# An antibody Fv against the ParE toxin, mutation by mutation

The starting design is an antibody Fv modelled against the ParE toxin of the parDE type II toxin-antitoxin system from Algoriphagus. Its loops sit around the target's first strand and helix.

Target sequence: MNHQVLLKPEAEIDLREIFEWYDGKMLGLGDKFLEDFYSKINQVKNFPHSYQVHYKKFRFAFLTKFPVSIHFVIEERRVAVLGIFPTAGNPANWS

Starting design: VH: EVQLVQSGAEVKKPGASVKVSCKASGYTFTDYYMHWVRQAPGQGLEWIGGIILRSGRTKYRQKFQGRVTMTADTSTSTVYMELSSLRSEDTAVYYCARDLKDGDSIYFADGLAVWGQGTLVTVSS VL: DVQVTQSPSSLSASVGDRVTITCRSSQSKRWQFLPIIVSWYLHKPGKAPQLLIYENSKRASGVPDRFSGSGSGTDFTLTISSLQPEDFATYYCMQYEVFADTFGQGTKVEIK

Predicted starting complex, target first:
Amino acid sequence: MNHQVLLKPEAEIDLREIFEWYDGKMLGLGDKFLEDFYSKINQVKNFPHSYQVHYKKFRFAFLTKFPVSIHFVIEERRVAVLGIFPTAGNPANWS
Amino acid sequence: EVQLVQSGAEVKKPGASVKVSCKASGYTFTDYYMHWVRQAPGQGLEWIGGIILRSGRTKYRQKFQGRVTMTADTSTSTVYMELSSLRSEDTAVYYCARDLKDGDSIYFADGLAVWGQGTLVTVSS
Amino acid sequence: DVQVTQSPSSLSASVGDRVTITCRSSQSKRWQFLPIIVSWYLHKPGKAPQLLIYENSKRASGVPDRFSGSGSGTDFTLTISSLQPEDFATYYCMQYEVFADTFGQGTKVEIK
């Protein structure tokens, strides 16, 4: 049974900022990031329970081509995306 | 009772800036997401942007990007919207509006349930 | 950005009429995996807008049951089952979207 995907407002901003960061590196790279995100979020939507629970009820899904993770919880027939974060490196090295 | 009270009407010249305030009461200020919406004379409603009050993170409609800044002062439970480089087409009533659900909810509604009274901003020579 | 188009732009109706207003999203190619969620508002001159419907079909607190929302995909409908004198106003839908929230252009409901 497919779950409805909803983004928390924080995750919306995360997604936009990551998109803009990649597109700022190379025009069109943001769209490639979104393709990877779309592919992964579709897998999560169809098989949300296949992702291991970590702390409390949080689950993580990692993109295939980009070093980015999707943080979500499952609530009835919904996948609530709580955050979207880079998975690689020391944050100090990125600023 | 949940209330949003906005600052009074303003008259500005083209090229100036305006900062409209929205003071909230009757709820936990930082738990919610605040929006700004305007209506120019004879026009429909236009969403300007939003701010997550806990973090200060913002989302702006592209046409306002670079001209609008939304901020919050948690000590006074007040949200501000500043619009710069004013033009005559920025003449409008500006509203703040609170989202129906708090920012910590796993489930979000897109409903703007509580509105300020509106602030008329007039831009004229 | 997503475009949100309401139909009709205006209509004339009598008290007791059934009124139907539609809201259509252009749907973002970038965000097509997300469900489209709309809310509906009533706005009268000199007053703040009033939330009627949220999450496509849920009535806001205090909203009479003659107001109903429906729809899926890219097409959404506000229905007023029996128009009352206080319902003459302009109606707006608003779509939630990742980069921006977007109002439709409005539908003015006038007395015939």

Numbering runs sequentially along each chain, and every heavy-chain or light-chain residue belongs to the binder. CDR-H2 and CDR-L3 face the target helix that begins at Pro9, while CDR-H3 reaches toward target Arg78 and Ala80. CDR-L1 extends from the strand at target Gln4 to the helix bearing target Leu34 and Tyr38.

The structures and binding effects here come from a structure prediction model, so they are presumably sensible guesses, but none is measured. Each trial is compared with the reference, the best design up to that point.

## The heavy-chain loops

Trial 1: What does heavy-chain p.Tyr107Phe do?

Prediction: Binding is expected to stay about the same, so the reference stands. Tyrosine rests against target Arg78; phenylalanine keeps that contact and adds target Ala80, while heavy-chain Phe108 loses touch with target Lys8. The hydroxyl seems dispensable.

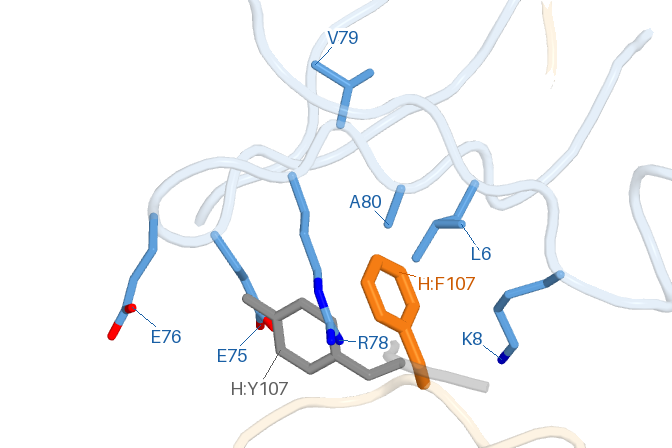
Heavy-chain p.Tyr107Phe, with the old side chain in gray, the new one in orange, and target residues including Arg78 and Ala80 in blue. Dashes in these pictures mark polar contacts in a single prediction; the text follows the consensus of the predictions, so the two can differ.

Trial 2: What follows from reversing a charge with heavy-chain p.Arg57Glu?

Prediction: The variant is predicted to bind far more weakly and is dropped. Arginine lies on target Ile13 and forms salt bridges with target Asp14 and Glu17. The variant cannot be placed reliably, so its contacts are unknown, but repulsion between glutamate and those acids is a plausible cause.

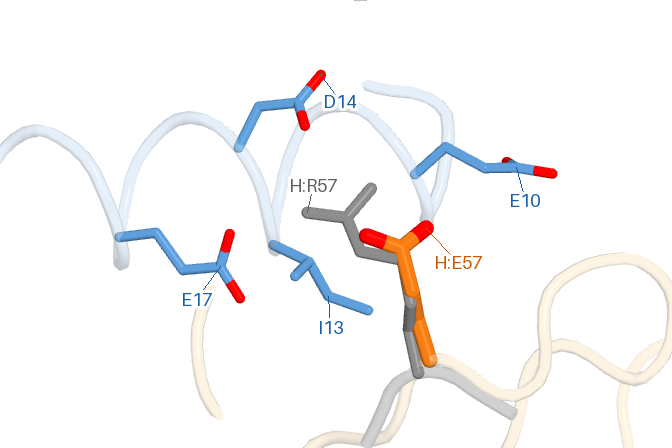
Heavy-chain p.Arg57Glu beside target Ile13, Asp14 and Glu17.

Trial 3: How does heavy-chain p.Phe108His fare?

Prediction: Modelled binding hardly changes, and phenylalanine stays. Its ring covers target Leu7, Lys8 and Pro9, whereas the smaller, more polar histidine meets only Pro9. Heavy-chain Tyr107 gains contact with target Leu6, which may compensate.

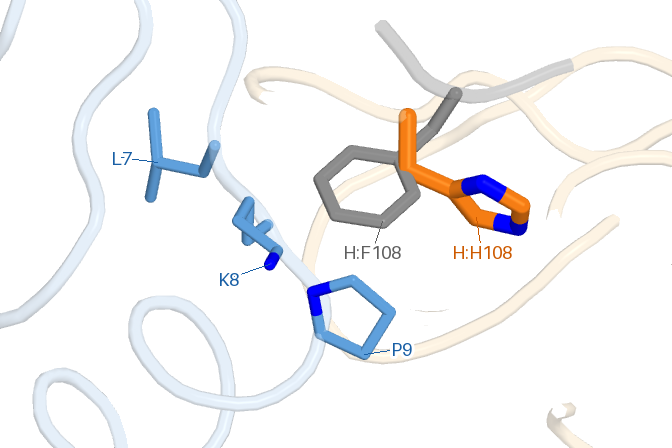
Heavy-chain p.Phe108His with target Leu7, Lys8 and Pro9.

## The target's strands and first helix

Trial 4: What happens with light-chain p.Pro35Thr?

Prediction: This design is predicted to bind more tightly and becomes the reference. Threonine keeps proline's contact with target Gln4 and adds a backbone-to-backbone hydrogen bond with target Val5, plus a side-chain hydrogen bond to that backbone. Light-chain Ile37 also settles against target Leu6. Proline has neither an amide hydrogen nor a hydroxyl, so the gain probably comes from pairing with the strand's edge.

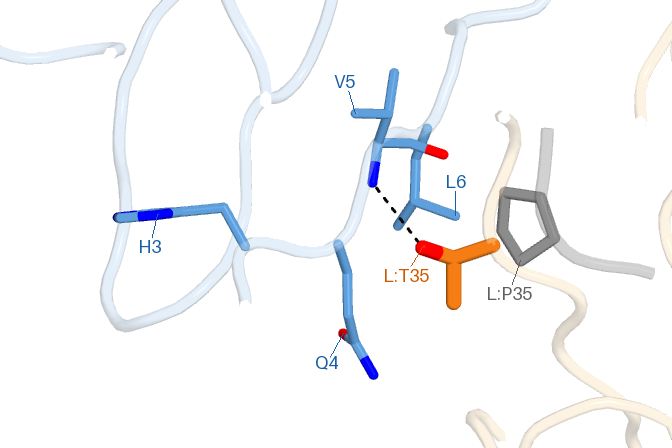
Light-chain p.Pro35Thr alongside target Gln4, Val5 and Leu6.

Trial 5: What is the effect of heavy-chain p.Ile106Tyr?

Prediction: No real change in affinity is expected, and the mutation is left out. In the reference, isoleucine only grazes target Lys8 and Glu75. Tyrosine reaches target Lys57, Phe58, Val73 and Leu82, and the contacts do not explain why this brings no benefit.

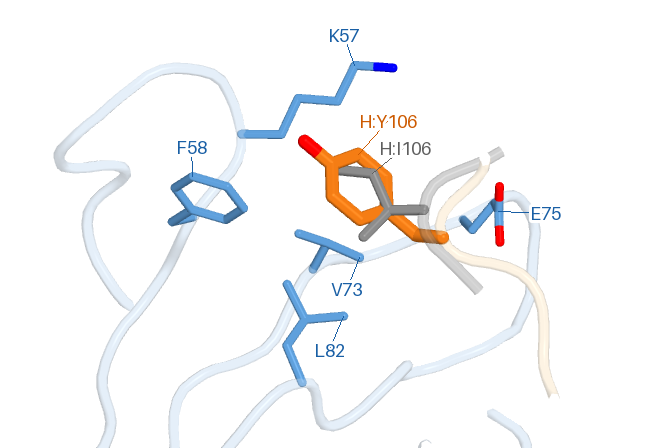
Heavy-chain p.Ile106Tyr among target Lys57, Phe58, Val73 and Leu82.

Trial 6: How does the design respond to heavy-chain p.Arg57Asn?

Prediction: It is predicted to bind much more weakly, so arginine stays. Asparagine still touches target Ile13, but the salt bridges to target Asp14 and Glu17 vanish, and light-chain Phe33 loses target Ile41. Since neutral and acidic replacements both fare badly, the long, positive side chain appears to matter.

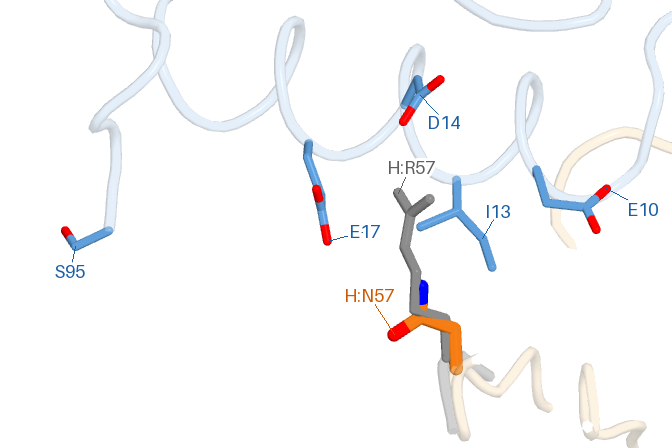
Heavy-chain p.Arg57Asn near target Ile13, Asp14 and Glu17.

Trial 7: What does heavy-chain p.Tyr107Phe do with light-chain Thr35 in place?

Prediction: Computed binding is again level with the reference, which is retained. Tyrosine now lies against target Glu75, and phenylalanine contacts both Glu75 and target Arg78. Either ring seems to serve.

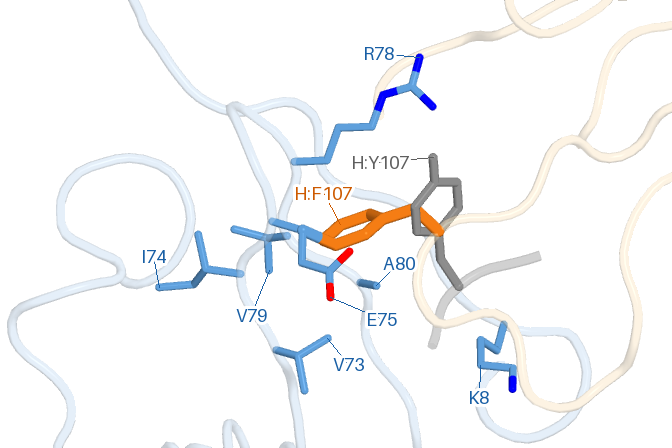
Heavy-chain p.Tyr107Phe next to target Glu75 and Arg78.

## Around target Pro9, Glu12 and Leu82

Trial 8: What comes of light-chain p.Tyr96Arg?

Prediction: The Fv is predicted to bind more tightly, making this the new reference. Tyrosine hydrogen-bonds to the backbone of target Leu7 and to target Glu12, which it also leans on. Arginine keeps the Leu7 bond, rests on target Pro9 and Glu12, and forms a salt bridge with Glu12. Light-chain Arg30 loses a backbone hydrogen bond to target Tyr38. A positive charge suits this acidic neighbor, but the gain could equally come from removing the bulky ring.

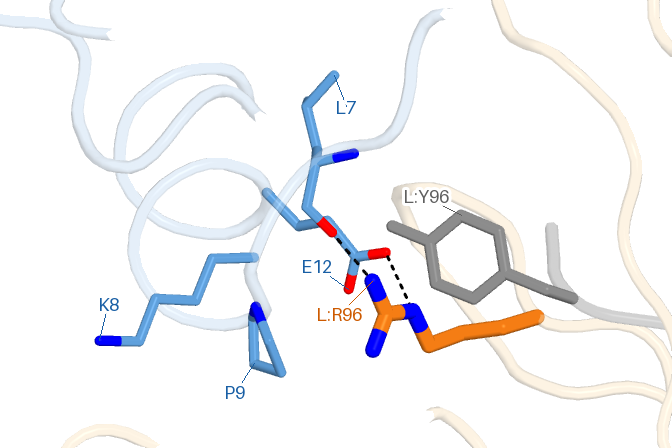
Light-chain p.Tyr96Arg with target Leu7, Pro9 and Glu12.

Trial 9: How does heavy-chain p.Ile106Tyr behave on this reference?

Prediction: Expected affinity is much the same, and isoleucine remains. The mutation trades contact with target Leu82 for target Lys57 and Val73, and light-chain Arg30 regains its backbone bond to target Tyr38. The exchange appears to be an even one.

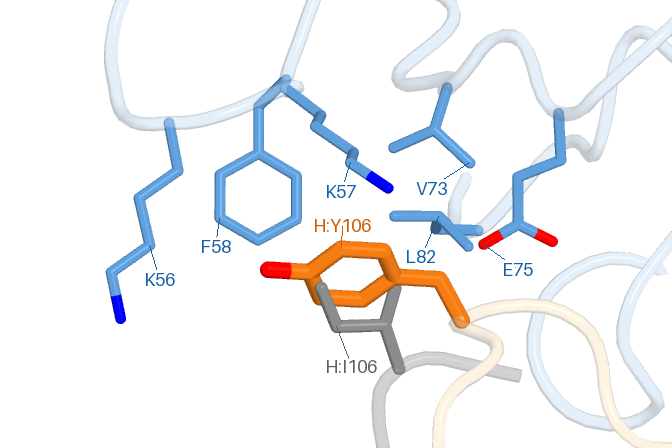
Heavy-chain p.Ile106Tyr beside target Lys57, Val73 and Leu82.

Trial 10: What about heavy-chain p.Tyr33Met?

Prediction: The variant is predicted to bind about as well and is not adopted. Tyrosine sits on target Pro9 and Glu10 and hydrogen-bonds to Glu10; methionine keeps only Pro9. Target Glu10 instead finds a hydrogen bond with heavy-chain Ser55 and a salt bridge with heavy-chain Arg57, which may offset the loss.

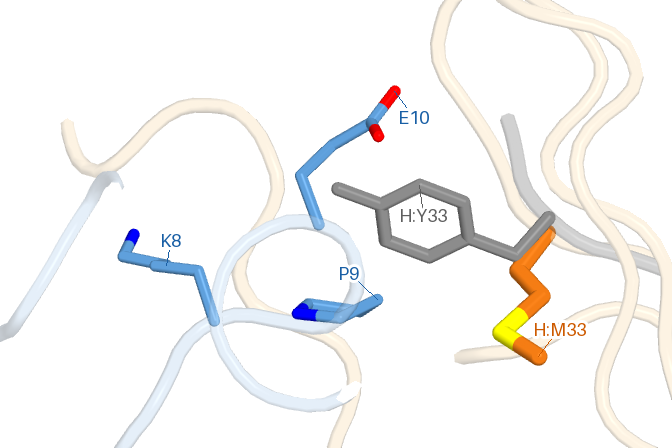
Heavy-chain p.Tyr33Met near target Pro9 and Glu10.

Trial 11: What does shortening a side chain with heavy-chain p.Ile106Val do?

Prediction: Modelled binding holds steady, as does the reference. Isoleucine's contact with target Leu82 is lost, and valine merely brushes target Glu75. With larger and smaller residues both tolerated, this position probably contributes little.

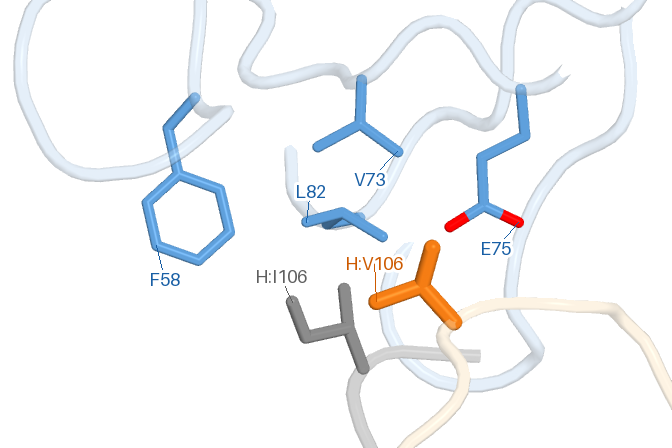
Heavy-chain p.Ile106Val with target Glu75 and Leu82.

Trial 12: How does light-chain p.Arg96Asn turn out?

Prediction: There is little difference in predicted binding, and arginine is kept. Asparagine gives up the contacts with target Leu7, Pro9 and Glu12 and makes no lasting ones of its own, though light-chain Arg30 recovers its backbone bond to target Tyr38. The salt bridge therefore looks optional, and the earlier gain may owe more to losing tyrosine.

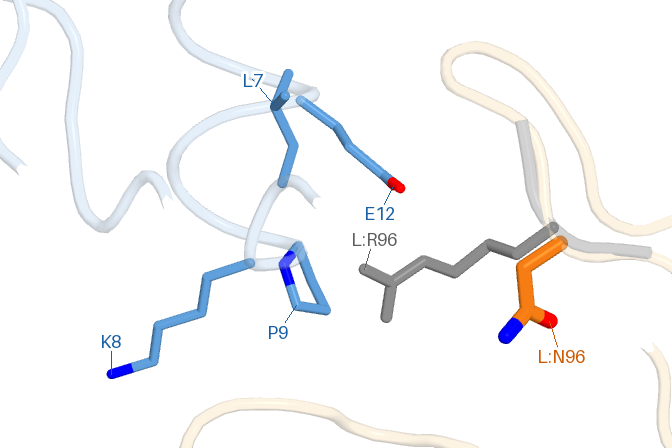
Light-chain p.Arg96Asn beside target Leu7, Pro9 and Glu12.

Trial 13: What does a larger ring do in heavy-chain p.Tyr33Trp?

Prediction: This variant is predicted to bind more weakly and is set aside. Tryptophan keeps target Pro9 but loses tyrosine's packing and hydrogen bond with target Glu10. Unlike with methionine, no neighbors take over at Glu10, which may explain the difference.

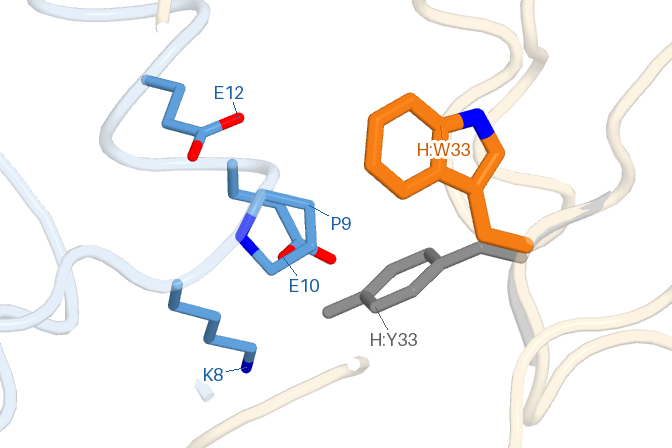
Heavy-chain p.Tyr33Trp next to target Pro9 and Glu10.

Trial 14: What results from heavy-chain p.Lys59His?

Prediction: With histidine, the Fv is predicted to bind more weakly, so lysine stays. A salt bridge with target Glu12 gives way to contact with target Ile13. Histidine is shorter and mostly uncharged, and its packing apparently cannot replace the charge pair.

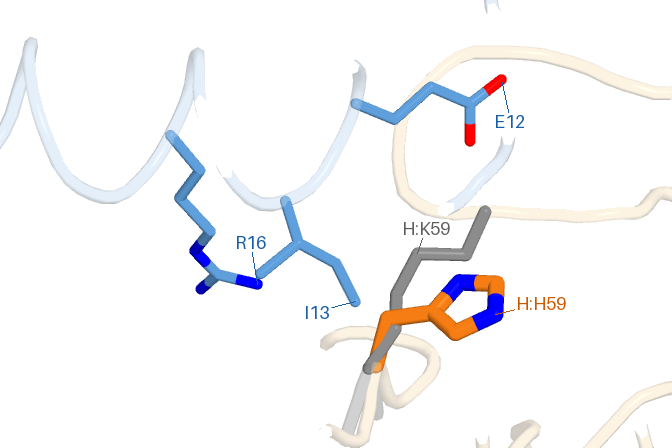
Heavy-chain p.Lys59His with target Glu12, Ile13 and Arg16.

## CDR-L1 and the helix at target Tyr38

Trial 15: What is the effect of light-chain p.Arg30Asn?

Prediction: Computed affinity is essentially unchanged, and the reference stands. Arginine lies on target Phe19 and Leu34 and pairs with target Asp31, whereas asparagine only skims target Tyr38. Light-chain Phe33 gains target Val5, but the contacts do not clearly explain why the loss is tolerated.

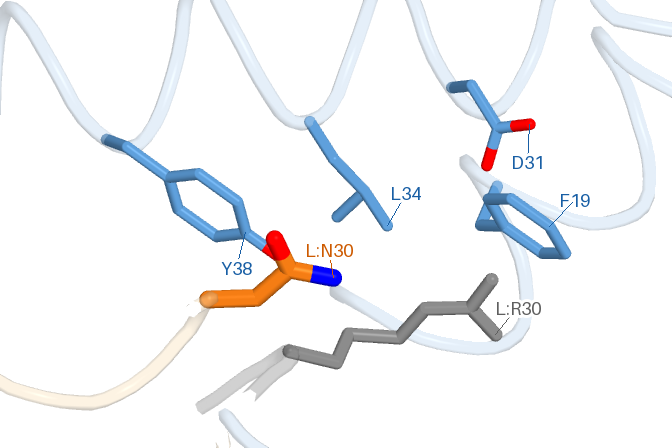
Light-chain p.Arg30Asn among target Phe19, Asp31, Leu34 and Tyr38.

Trial 16: How does light-chain p.Trp31Gln fare?

Prediction: The design is predicted to bind more tightly and takes over as the reference. Tryptophan rests on target Leu15 and Leu34, while glutamine scarcely reaches target Tyr38. Elsewhere, heavy-chain Ser105 gains a hydrogen bond to target Glu75, light-chain Arg30 regains its backbone bond to target Tyr38, and light-chain Phe33 exchanges target Phe37 and Ile41 for Asn42. Glutamine's own contacts do not explain the gain, which may come from the loops resettling.

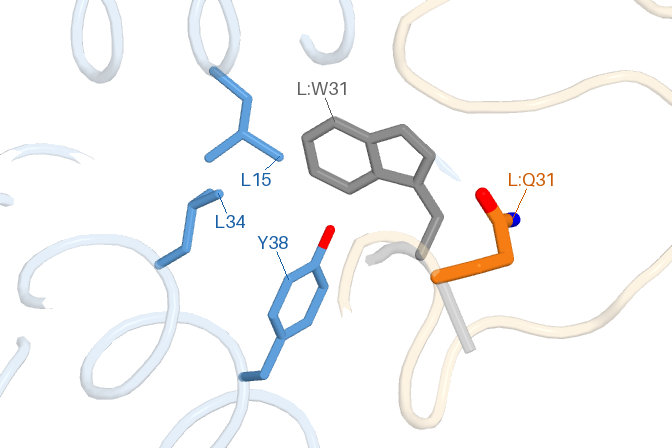
Light-chain p.Trp31Gln near target Leu15, Leu34 and Tyr38.

Trial 17: What happens with light-chain p.Gln32Arg?

Prediction: Binding is expected to be similar, and the mutation is not kept. Glutamine lies against target Tyr38, but arginine finds no stable partner, and the bond from heavy-chain Ser105 to target Glu75 disappears. Neither contact seems decisive.

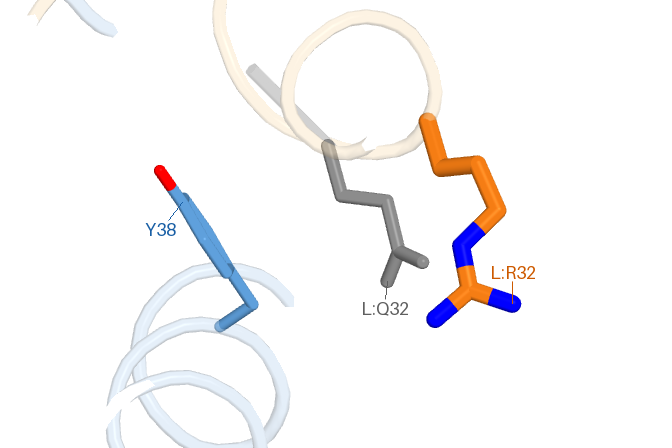
Light-chain p.Gln32Arg beside target Tyr38.

## The whole interface

Which design comes out best?

It carries light-chain p.Pro35Thr, p.Tyr96Arg and p.Trp31Gln, with the heavy chain unchanged. It is predicted to bind far more tightly than the starting design, though confidence in its modelled interface is only moderate.

Final design: VH: EVQLVQSGAEVKKPGASVKVSCKASGYTFTDYYMHWVRQAPGQGLEWIGGIILRSGRTKYRQKFQGRVTMTADTSTSTVYMELSSLRSEDTAVYYCARDLKDGDSIYFADGLAVWGQGTLVTVSS VL: DVQVTQSPSSLSASVGDRVTITCRSSQSKRQQFLTIIVSWYLHKPGKAPQLLIYENSKRASGVPDRFSGSGSGTDFTLTISSLQPEDFATYYCMQREVFADTFGQGTKVEIK

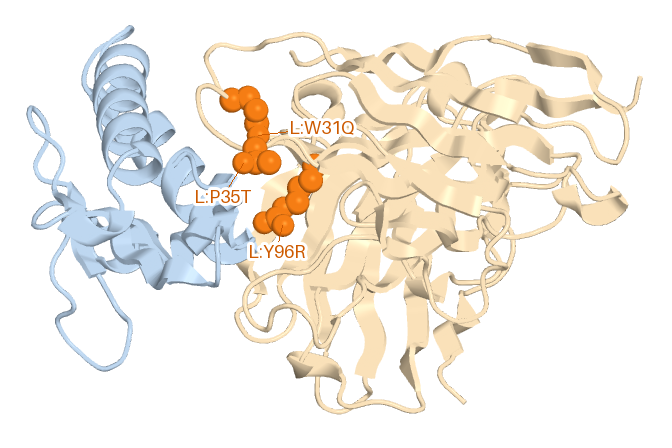
The whole final complex, with the target in pale blue, the binder in pale orange, and side chains that differ from the start as orange spheres.

What does this target want from a binder?

The predictions favor long, positive side chains facing the target's acidic first helix: heavy-chain Arg57 above all, at target Asp14 and Glu17, and heavy-chain Lys59 at target Glu12. They also favor a residue that can hydrogen-bond to the strand edge at target Val5, as light-chain Thr35 does. Glutamine is preferred to tryptophan at light-chain 31, and arginine to tyrosine at light-chain 96, where asparagine does about as well as arginine.

Heavy-chain 33 accepts tyrosine or methionine, perhaps as long as target Glu10 keeps a partner. Heavy-chain 106 to 108 and light-chain 30 and 32 tolerate the mutations tried, and extra packing alone does not ensure tighter predicted binding. The predictions argue against removing the positive charge at heavy-chain 57 or 59, placing tryptophan at heavy-chain 33, or leaving proline at light-chain 35.